The target, a DUF6881 domain-containing protein from Burkholderiaceae (possibly a single domain of it): MIYVCVRWIHAIPSEPVFIYSEIDPDNFELRKVEVCADGRMGLSDGANSDGETMLSTEPLPSLQEIATDPQFVPVEITQEEFEMMWPAALLMRRA

The starting binder, a 123-residue nanobody: EVQLLESGGGEVQPGGSLRLSCAASGFTSSNTIDSWYRQAPGKQREWVSTIDSAGDTGYAESVKGRFTISRDNAKNTLYLQMSSLRAEDTAVYYCAKIQFWEEGDDLQIEFYWGQGTLVTVKP

Here is the predicted structure of the unmutated complex.
Amino acid sequence: MIYVCVRWIHAIPSEPVFIYSEIDPDNFELRKVEVCADGRMGLSDGANSDGETMLSTEPLPSLQEIATDPQFVPVEITQEEFEMMWPAALLMRRA
Amino acid sequence: EVQLLESGGGEVQPGGSLRLSCAASGFTSSNTIDSWYRQAPGKQREWVSTIDSAGDTGYAESVKGRFTISRDNAKNTLYLQMSSLRAEDTAVYYCAKIQFWEEGDDLQIEFYWGQGTLVTVKP
């Protein structure tokens, strides 16, 4: 398992600026938290979803591949950091 | 510099109560999400409770109805009122804080942990 945060640099208010992912050994997302610029959050684990945040149906590229696009700034994070975001997203789900 | 300091841990009999405190200092914003986590010997750290900036609360199923999270903004202190304690609640309890703040138009998210306070519920 690895945990990543991708900062997405853009000016689109409805799109997330931080994307937190729990990723399995085959590079598939298991859980995802999206954070918008106004602090609103979305989440998915396949079973629990706010209807807007969706897991990727494809294996994720490596962090190095993601970083080739300058609008993305990927960083590996700890499991503990991801687990801080997950309960917060459950409370602050986008309506 | 940001600091989180837990206190209030100790030994208690089954069915007893404890109140944990987490004093925060060095924070520049009140836009935070505050949580309690715990780690029992030989187990992974697990989520216990969260209170968001609006005051909405959430609890792990194992503690729901027994634990109450609260916050005193004037004292910059997070609390966990624990009651009906059981042996399975024995763990080191950690407070955690997610701070949101803006630098210009850029949202920033920072994570902070305390060092923990031990709660022991005797058999």
């Amino acid at each position: 398992m690895i945990y990543v945060c991708v900062r997405w640099i853009h000016a689109i208010p409805s799109e997330p600026v931080f994307i937190y992912s729990e990723i399995d050994p085959d590079n598939f997302e298991l859980r995802k938290v999206e954070v918008c610029a106004d602090g609103r959050m979305g989440l998915s684990d396949g079973a629990n979803s706010d209807g807007e945040t969706m897991l990727s149906t494809e294996p994720l590229p490596s962090l190095q591949e993601i970083a080739t696009d300058p609008q993305f700034v990927p960083v590996e994070i700890t499991q503990e950091e991801f687990e801080m975001m997950w309960p917060a997203a459950l409370l602050m789900r986008r309506a | 510099e940001v600091q989180l300091l837990e206190s209030g841990g100790g030994e208690v009999q089954p069915g007893g109560s404890l109140r944990l405190s987490c004093a925060a200092s060095g924070f520049t914003s009140s836009n935070t999400i505050d949580s309690w986590y715990r780690q029992a010997p030989g187990k992974q750290r697990e989520w216990v409770s969260t209170i968001d900036s609006a005051g909405d609360t959430g609890y792990a199923e194992s503690v729901k109805g027994r634990f109450t999270i609260s916050r005193d903004n004037a004292k910059n202190t997070l609390y966990l009122q624990m009651s009906s304690l059981r042996a399975e609640d024995t763990a080191v309890y950690y407070c955690a804080k997610i701070q949101f703040w803006e630098e210009g138009d850029d949202l920033q998210i920072e994570f902070y942990w305390g060092q923990g306070t031990l709660v022991t519920v005797k058999p």

The site combines a helical stretch of the target, including Met84, Met85, Ala88 and Leu91, with strands bearing Arg7, Phe18, Tyr20 and Val35. The binder's CDR3 spans both parts, CDR1 and CDR2 lie near the end of the helix, and framework residues Tyr37, Trp47 and Trp113 rest along it. Numbering is sequential in each chain and follows no antibody scheme. All structures and binding outcomes are computed predictions, not measurements. Each candidate derives from the working design, the best so far, and replaces it only if predicted to bind better.

F111M, in CDR3, appears to improve predicted binding. Binder Met111 touches the same target residues as the phenylalanine: Tyr20, Glu81, Met84 and Met85. A flexible thioether may fit among them more comfortably than a rigid ring. Elsewhere, the backbone of binder Leu107 gains a hydrogen bond to target Arg7, while binder Tyr37 loses its packing against target Met84. F111M enters the working design.

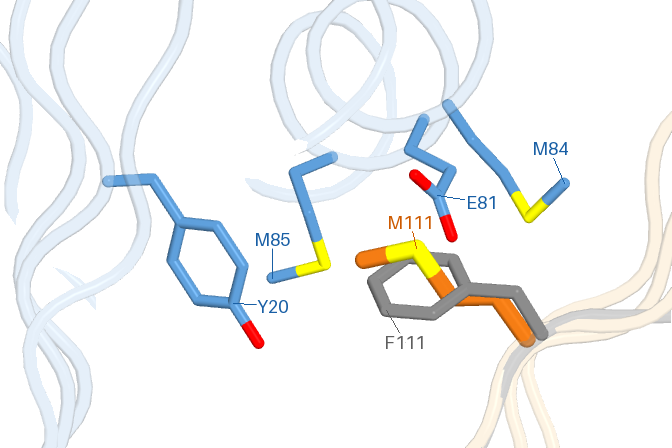
F111M beside target Tyr20, Glu81, Met84 and Met85, with the old side chain gray, the new one orange and target residues blue. The close-ups each come from a single predicted structure, whose polar contacts are dashed; only those that persist from model to model count as bonds in the text.

Benchmarked against the working design, I33V+M111F ranks about equally for predicted binding. In CDR1, Val33 keeps target Ala88 but no longer reaches Met92. Binder Phe111 retains the methionine's partners, and binder Tyr37 and Ile109 pick up target Met84 and Tyr20, respectively. Since methionine was preferred at 111, the valine may offset the reversion.

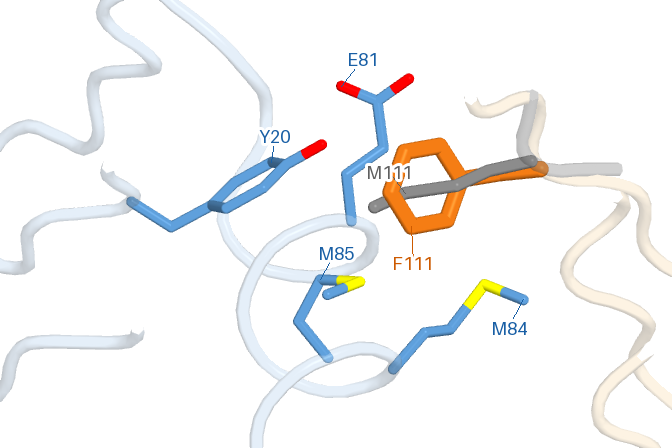
M111F among target Tyr20, Glu81, Met84 and Met85.

The E102T+M111H candidate loses predicted affinity. In CDR3, Glu102 only grazes target Ala37, and threonine finds no lasting partner. Binder His111 forms a hydrogen bond to target Tyr20 but loses Glu81. A polar ring may be poorly suited to lying against the target's methionines, although this pair does not isolate the effect.

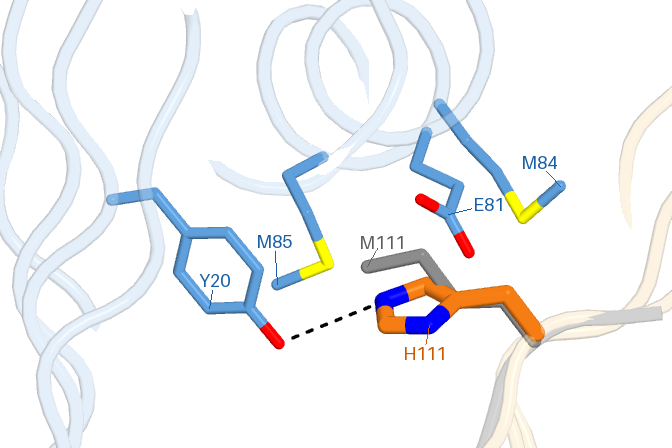
M111H with target Tyr20, Glu81, Met84 and Met85.

According to the structural model, L107Y+I109M greatly decreases binding. In the working design, CDR3 Leu107 lies against target Phe18 and Ala37, and binder Ile109 against target Phe18 and Val35. The candidate cannot be placed reliably, so its contacts are unknown. The longer side chains may overfill this hydrophobic patch.

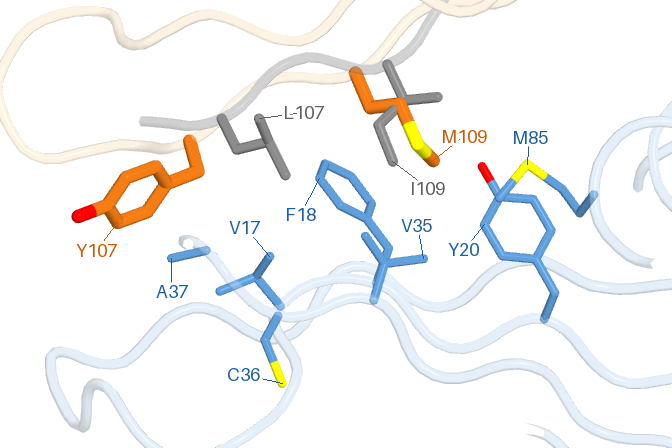
L107Y+I109M near target Val17, Phe18, Tyr20, Val35 and Ala37.

With I33L, predicted binding drops. Leucine in CDR1 still contacts target Ala88 and Met92, so the local contacts do not explain the result. The backbone hydrogen bond from binder Leu107 to target Arg7 disappears, suggesting that altered branching may shift how the binder sits.

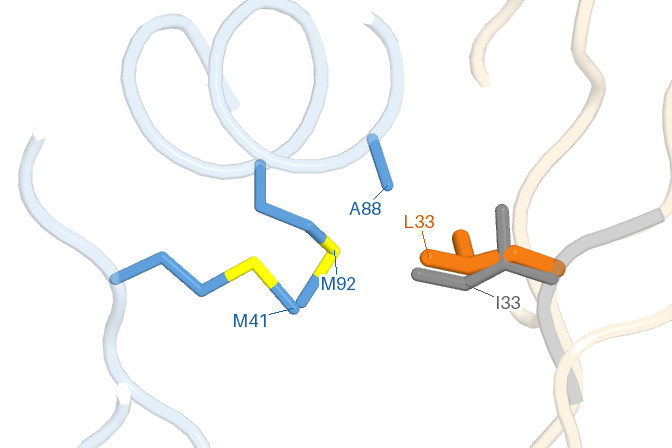
I33L beside target Met41, Ala88 and Met92.

I109L appears to have little effect on predicted binding. In CDR3, Leu109 keeps target Phe18 and Val35 and adds Tyr20, while binder Leu107 loses target Phe18. The changes plausibly cancel, with either aliphatic isomer able to cover these strands. The working design keeps Ile109.

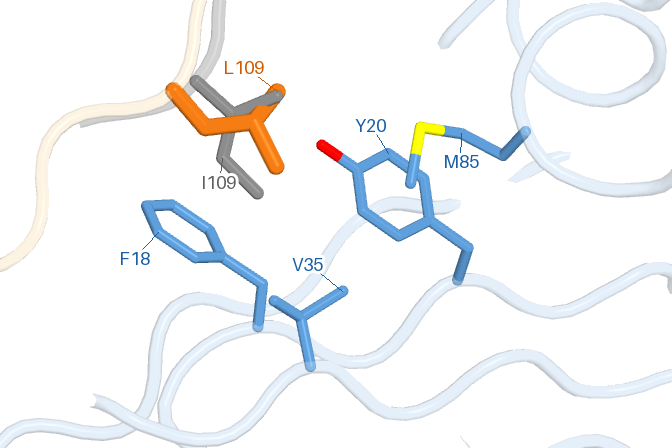
I109L against target Phe18, Tyr20, Val35 and Met85.

Compared with the working design, D56G+L107I ranks lower for predicted binding. CDR2 position 56 is only marginally in contact with target Leu91 before and after. Binder Ile107 preserves packing with target Phe18 and Ala37 but lacks the backbone hydrogen bond to Arg7. Branching close to the main chain may disturb the loop, though added flexibility from the glycine could also contribute.

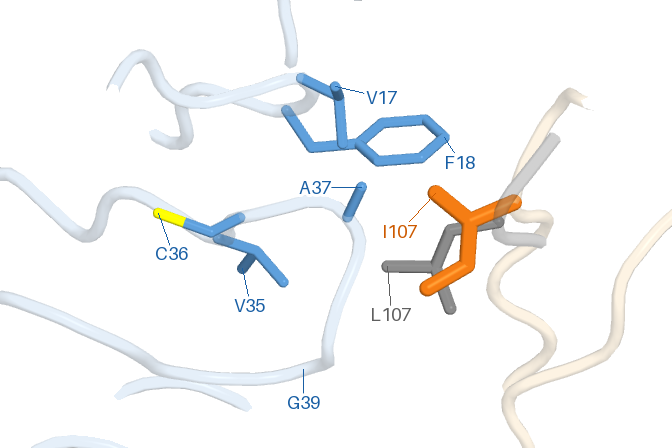
L107I near target Val17, Phe18, Val35 and Ala37.

The D52T+Q108E candidate gains predicted affinity. In CDR2, Thr52 contacts target Leu91 and Met92 as the aspartate did, but without setting a charge against nonpolar side chains. In CDR3, Gln108 scarcely reaches target Arg7, whereas Glu108 forms a salt bridge with it. Either change could account for the gain, and both join the working design.

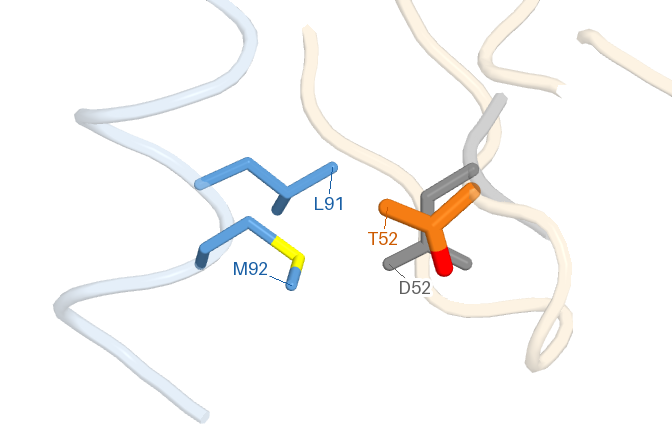
D52T beside target Leu91 and Met92.

In the model, M111H decreases binding. Binder His111 again hydrogen-bonds to target Tyr20 and gives up Glu81, and here the mutation stands alone. The new bond apparently does not repay the loss of methionine's pliable, nonpolar fit against target Met84 and Met85.

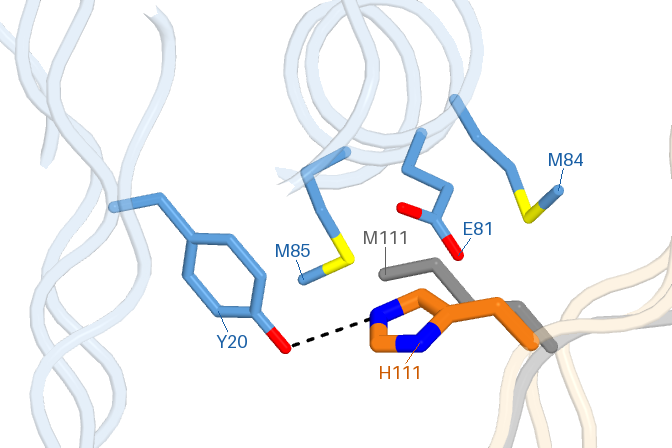
M111H among target Tyr20, Glu81, Met84 and Met85.

Given T57V+E108W, computed binding falls. CDR2 position 57 stays at the fringe of target Leu91, although binder Asp56 now settles against that residue. Binder Trp108 cannot maintain the salt bridge to target Arg7, and the neighboring backbone hydrogen bond from binder Leu107 also goes. Loss of these polar links is the likelier cause.

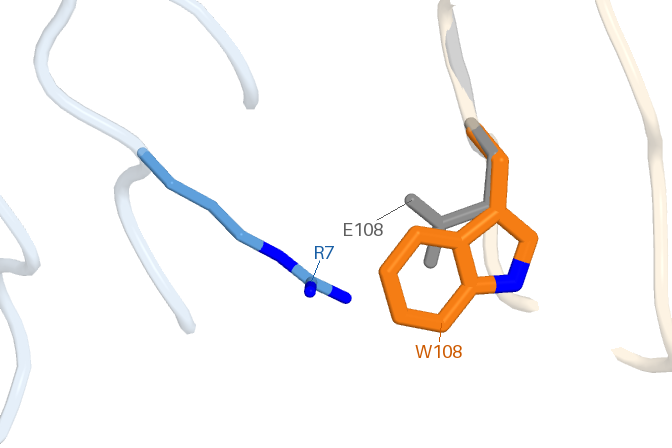
E108W next to target Arg7.

I98W+L107D appears to impair predicted binding severely, and no dependable arrangement of the complex emerges. In the working design, CDR3 Ile98 rests on target Met84 and Met85, and binder Leu107 on target Val17, Phe18 and Ala37. Tryptophan may crowd the helix, while aspartate would bring a charge onto a hydrophobic surface. Either could be enough.

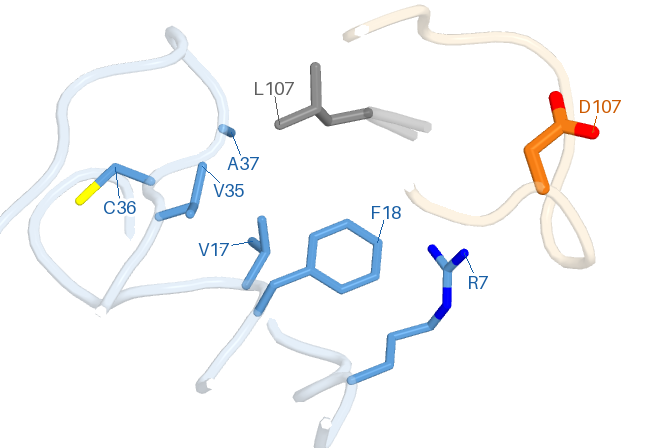
L107D, with the candidate laid onto the earlier design's pose, near target Arg7, Val17, Phe18 and Ala37.

Set against the working design, A96V+E108W ranks far lower for predicted binding, and its placement is uncertain. Ala96, at the base of CDR3, contacts target Met84 in the working design, while binder Glu108 pairs with target Arg7. E108W accompanied a smaller loss when combined with T57V, which hints that position 96 has little room for a branched side chain.

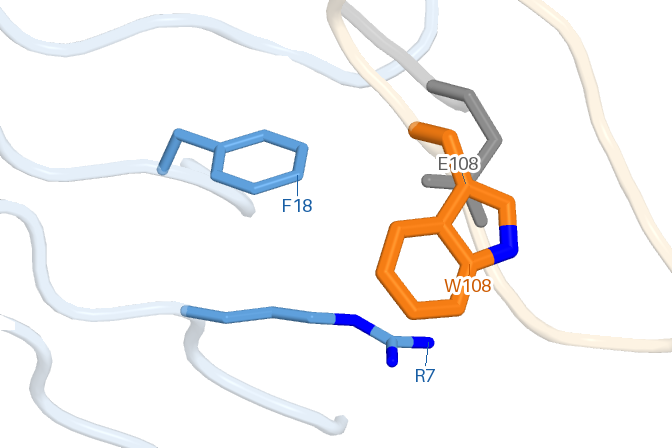
E108W with target Arg7 and Phe18.

The L107Y+E108D candidate suffers a large loss of predicted affinity. Binder Tyr107 still covers target Val17, Phe18 and Ala37. Binder Asp108 keeps the negative charge but, being shorter, apparently misses target Arg7, which pairs with binder Asp106 instead. Both candidates containing L107Y fare very poorly, so the ring's bulk is also suspect, though neither isolates it.

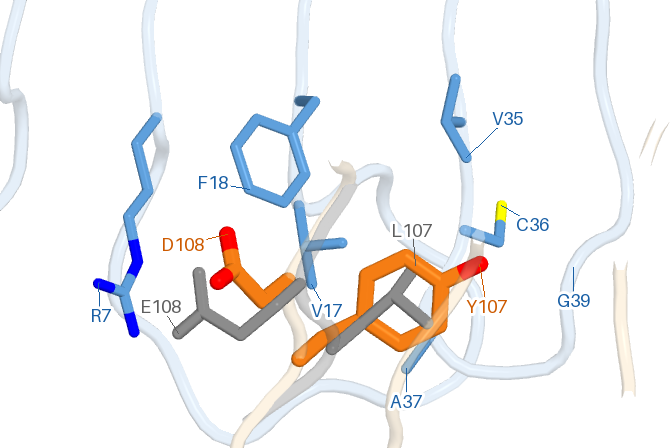
L107Y+E108D near target Arg7, Val17, Phe18 and Ala37.

According to the model, G58E+F100L increases binding. In CDR2, Gly58 hardly meets target Leu91, whereas glutamate lies against it, presumably through its methylene groups. In CDR3, Leu100 gives up the phenylalanine's contact with target Met41, and binder Thr52 also loses target Met92. The added packing at 58 is a plausible source of the gain, but the effects are not separated. Both mutations are carried forward.

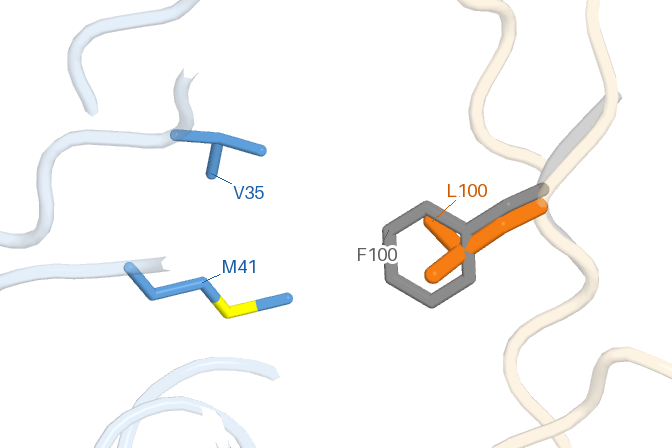
F100L beside target Val35 and Met41.

With D106L, predicted binding stays about level. CDR3 Asp106 only skims target Arg7 in the working design, and leucine makes no persistent contact, while binder Thr52 regains target Met92. The charge at 106 seems dispensable when binder Glu108 engages the arginine. The mutation is not retained.

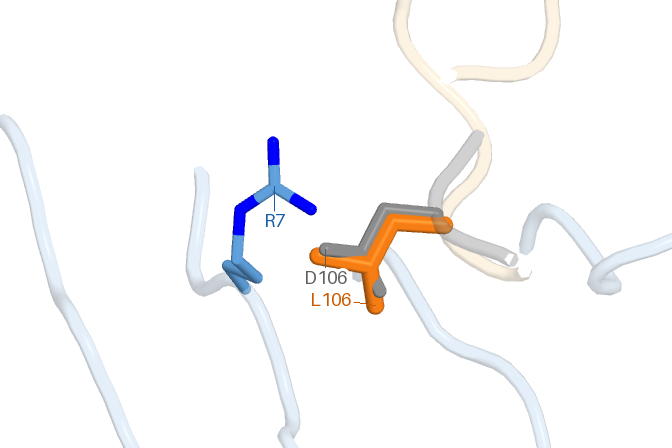
D106L near target Arg7.

T50L appears to weaken modeled binding. In CDR2, Leu50 adds target Pro87 to the threonine's contact with Leu91. However, binder Glu58 loses target Leu91, and binder Met111 loses target Tyr20. The larger side chain may act as a wedge, gaining local contact at the expense of packing elsewhere.

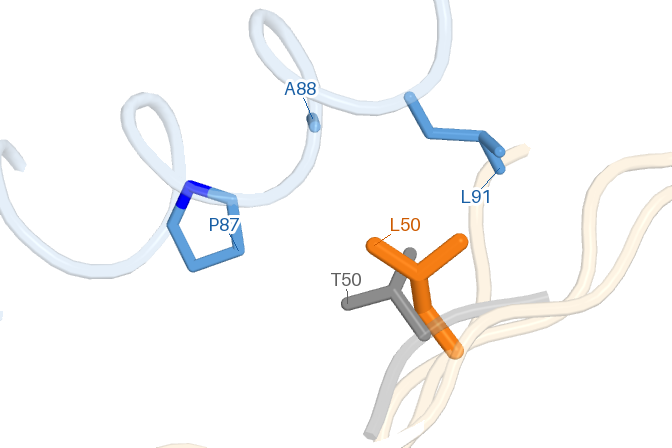
T50L against target Pro87, Ala88 and Leu91.

Relative to the working design, T52L+E102G ranks much lower for predicted binding. Binder position 52 trades target Leu91 for Met92. Binder Gly102 loses the glutamate's faint contact with target Ala37, whose backbone now hydrogen-bonds to that of binder Gly104. Extra bulk in CDR2 or a looser CDR3 could be responsible, but these modest contact changes do not explain the size of the loss.

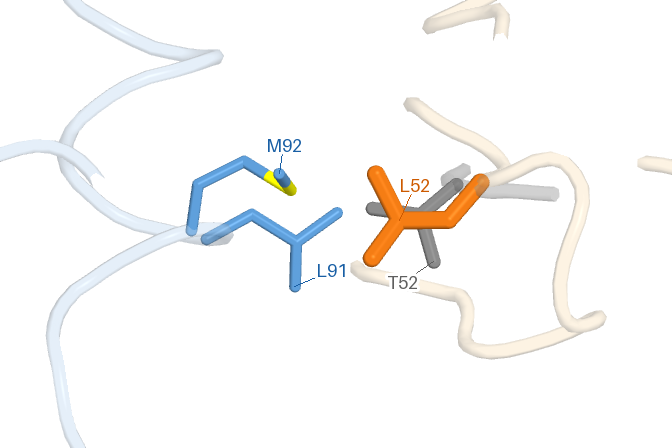
T52L beside target Leu91 and Met92.

The I98Y candidate is predicted to lose affinity sharply. Binder Ile98 sits against target Met84 and Met85, and with tyrosine there the model finds no trustworthy binding geometry. This single mutation suggests that the space over the helix cannot accept a large aromatic ring, consistent with the candidate containing I98W.

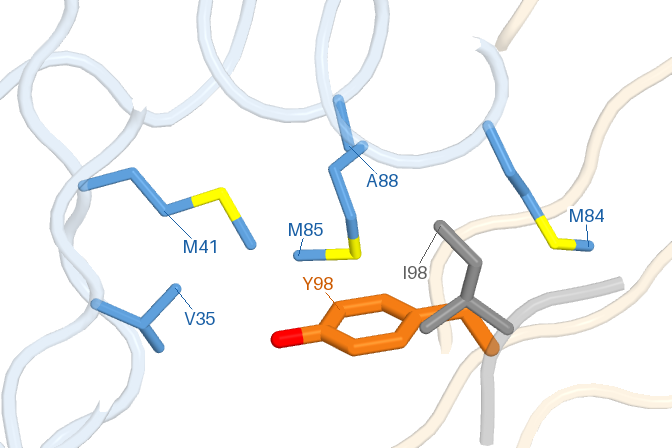
I98Y among target Val35, Met41, Met84, Met85 and Ala88.

Given E108Q+M111H, expected binding drops. Neutral binder Gln108 surrenders the salt bridge with target Arg7 to binder Asp106. Binder His111 loses target Glu81, this time without a hydrogen bond to Tyr20. Because M111H is unfavorable by itself, the share due to E108Q remains unknown.

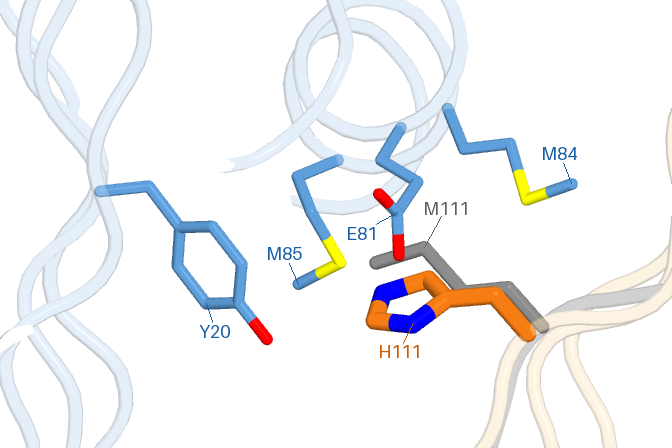
M111H beside target Tyr20, Glu81, Met84 and Met85.

The best design overall carries D52T+G58E+F100L+Q108E+F111M. It is predicted to bind far better than the starting nanobody, with moderate confidence in the modeled interface.

Its sequence is: EVQLLESGGGEVQPGGSLRLSCAASGFTSSNTIDSWYRQAPGKQREWVSTITSAGDTEYAESVKGRFTISRDNAKNTLYLQMSSLRAEDTAVYYCAKIQLWEEGDDLEIEMYWGQGTLVTVKP

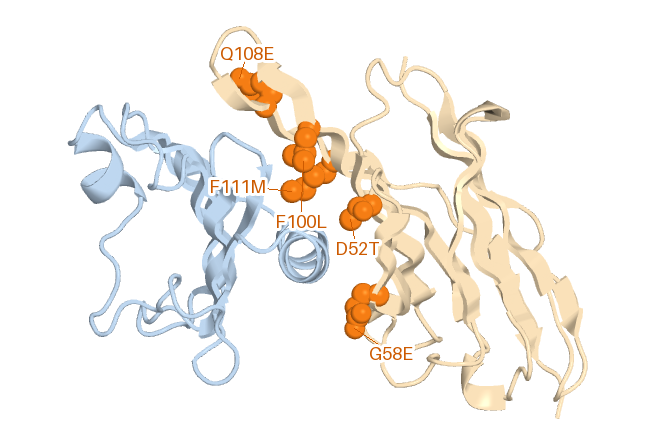
The final complex, with the target pale blue, the binder pale orange and side chains that differ from the start as orange spheres.

The predictions favor a binder that covers the target's nonpolar helix and strands with closely fitting side chains. Around target Met84 and Met85, this means a small Ala96, an aliphatic Ile98 and a flexible Met111 in CDR3, with framework Tyr37, Trp47 and Trp113 lining the helix. Over the strands, the models favor binder Leu107, isoleucine or leucine at 109, and a glutamate at 108 long enough to reach target Arg7. Near target Ala88, Leu91 and Met92, they favor binder Ile33 (or possibly valine), compact threonines at 50 and 52, and Glu58, although the evidence at 52, 58, 107 and 108 comes only from paired mutations.

The predictions argue directly against leucine at binder positions 33 and 50, tyrosine at 98 and histidine at 111. More tentatively, they disfavor added bulk at 52 or 96, an aromatic, charged or beta-branched residue at 107, and replacing the glutamate at 108. On this surface, an extra contact or hydrogen bond is not expected to help if it comes at the cost of the surrounding fit.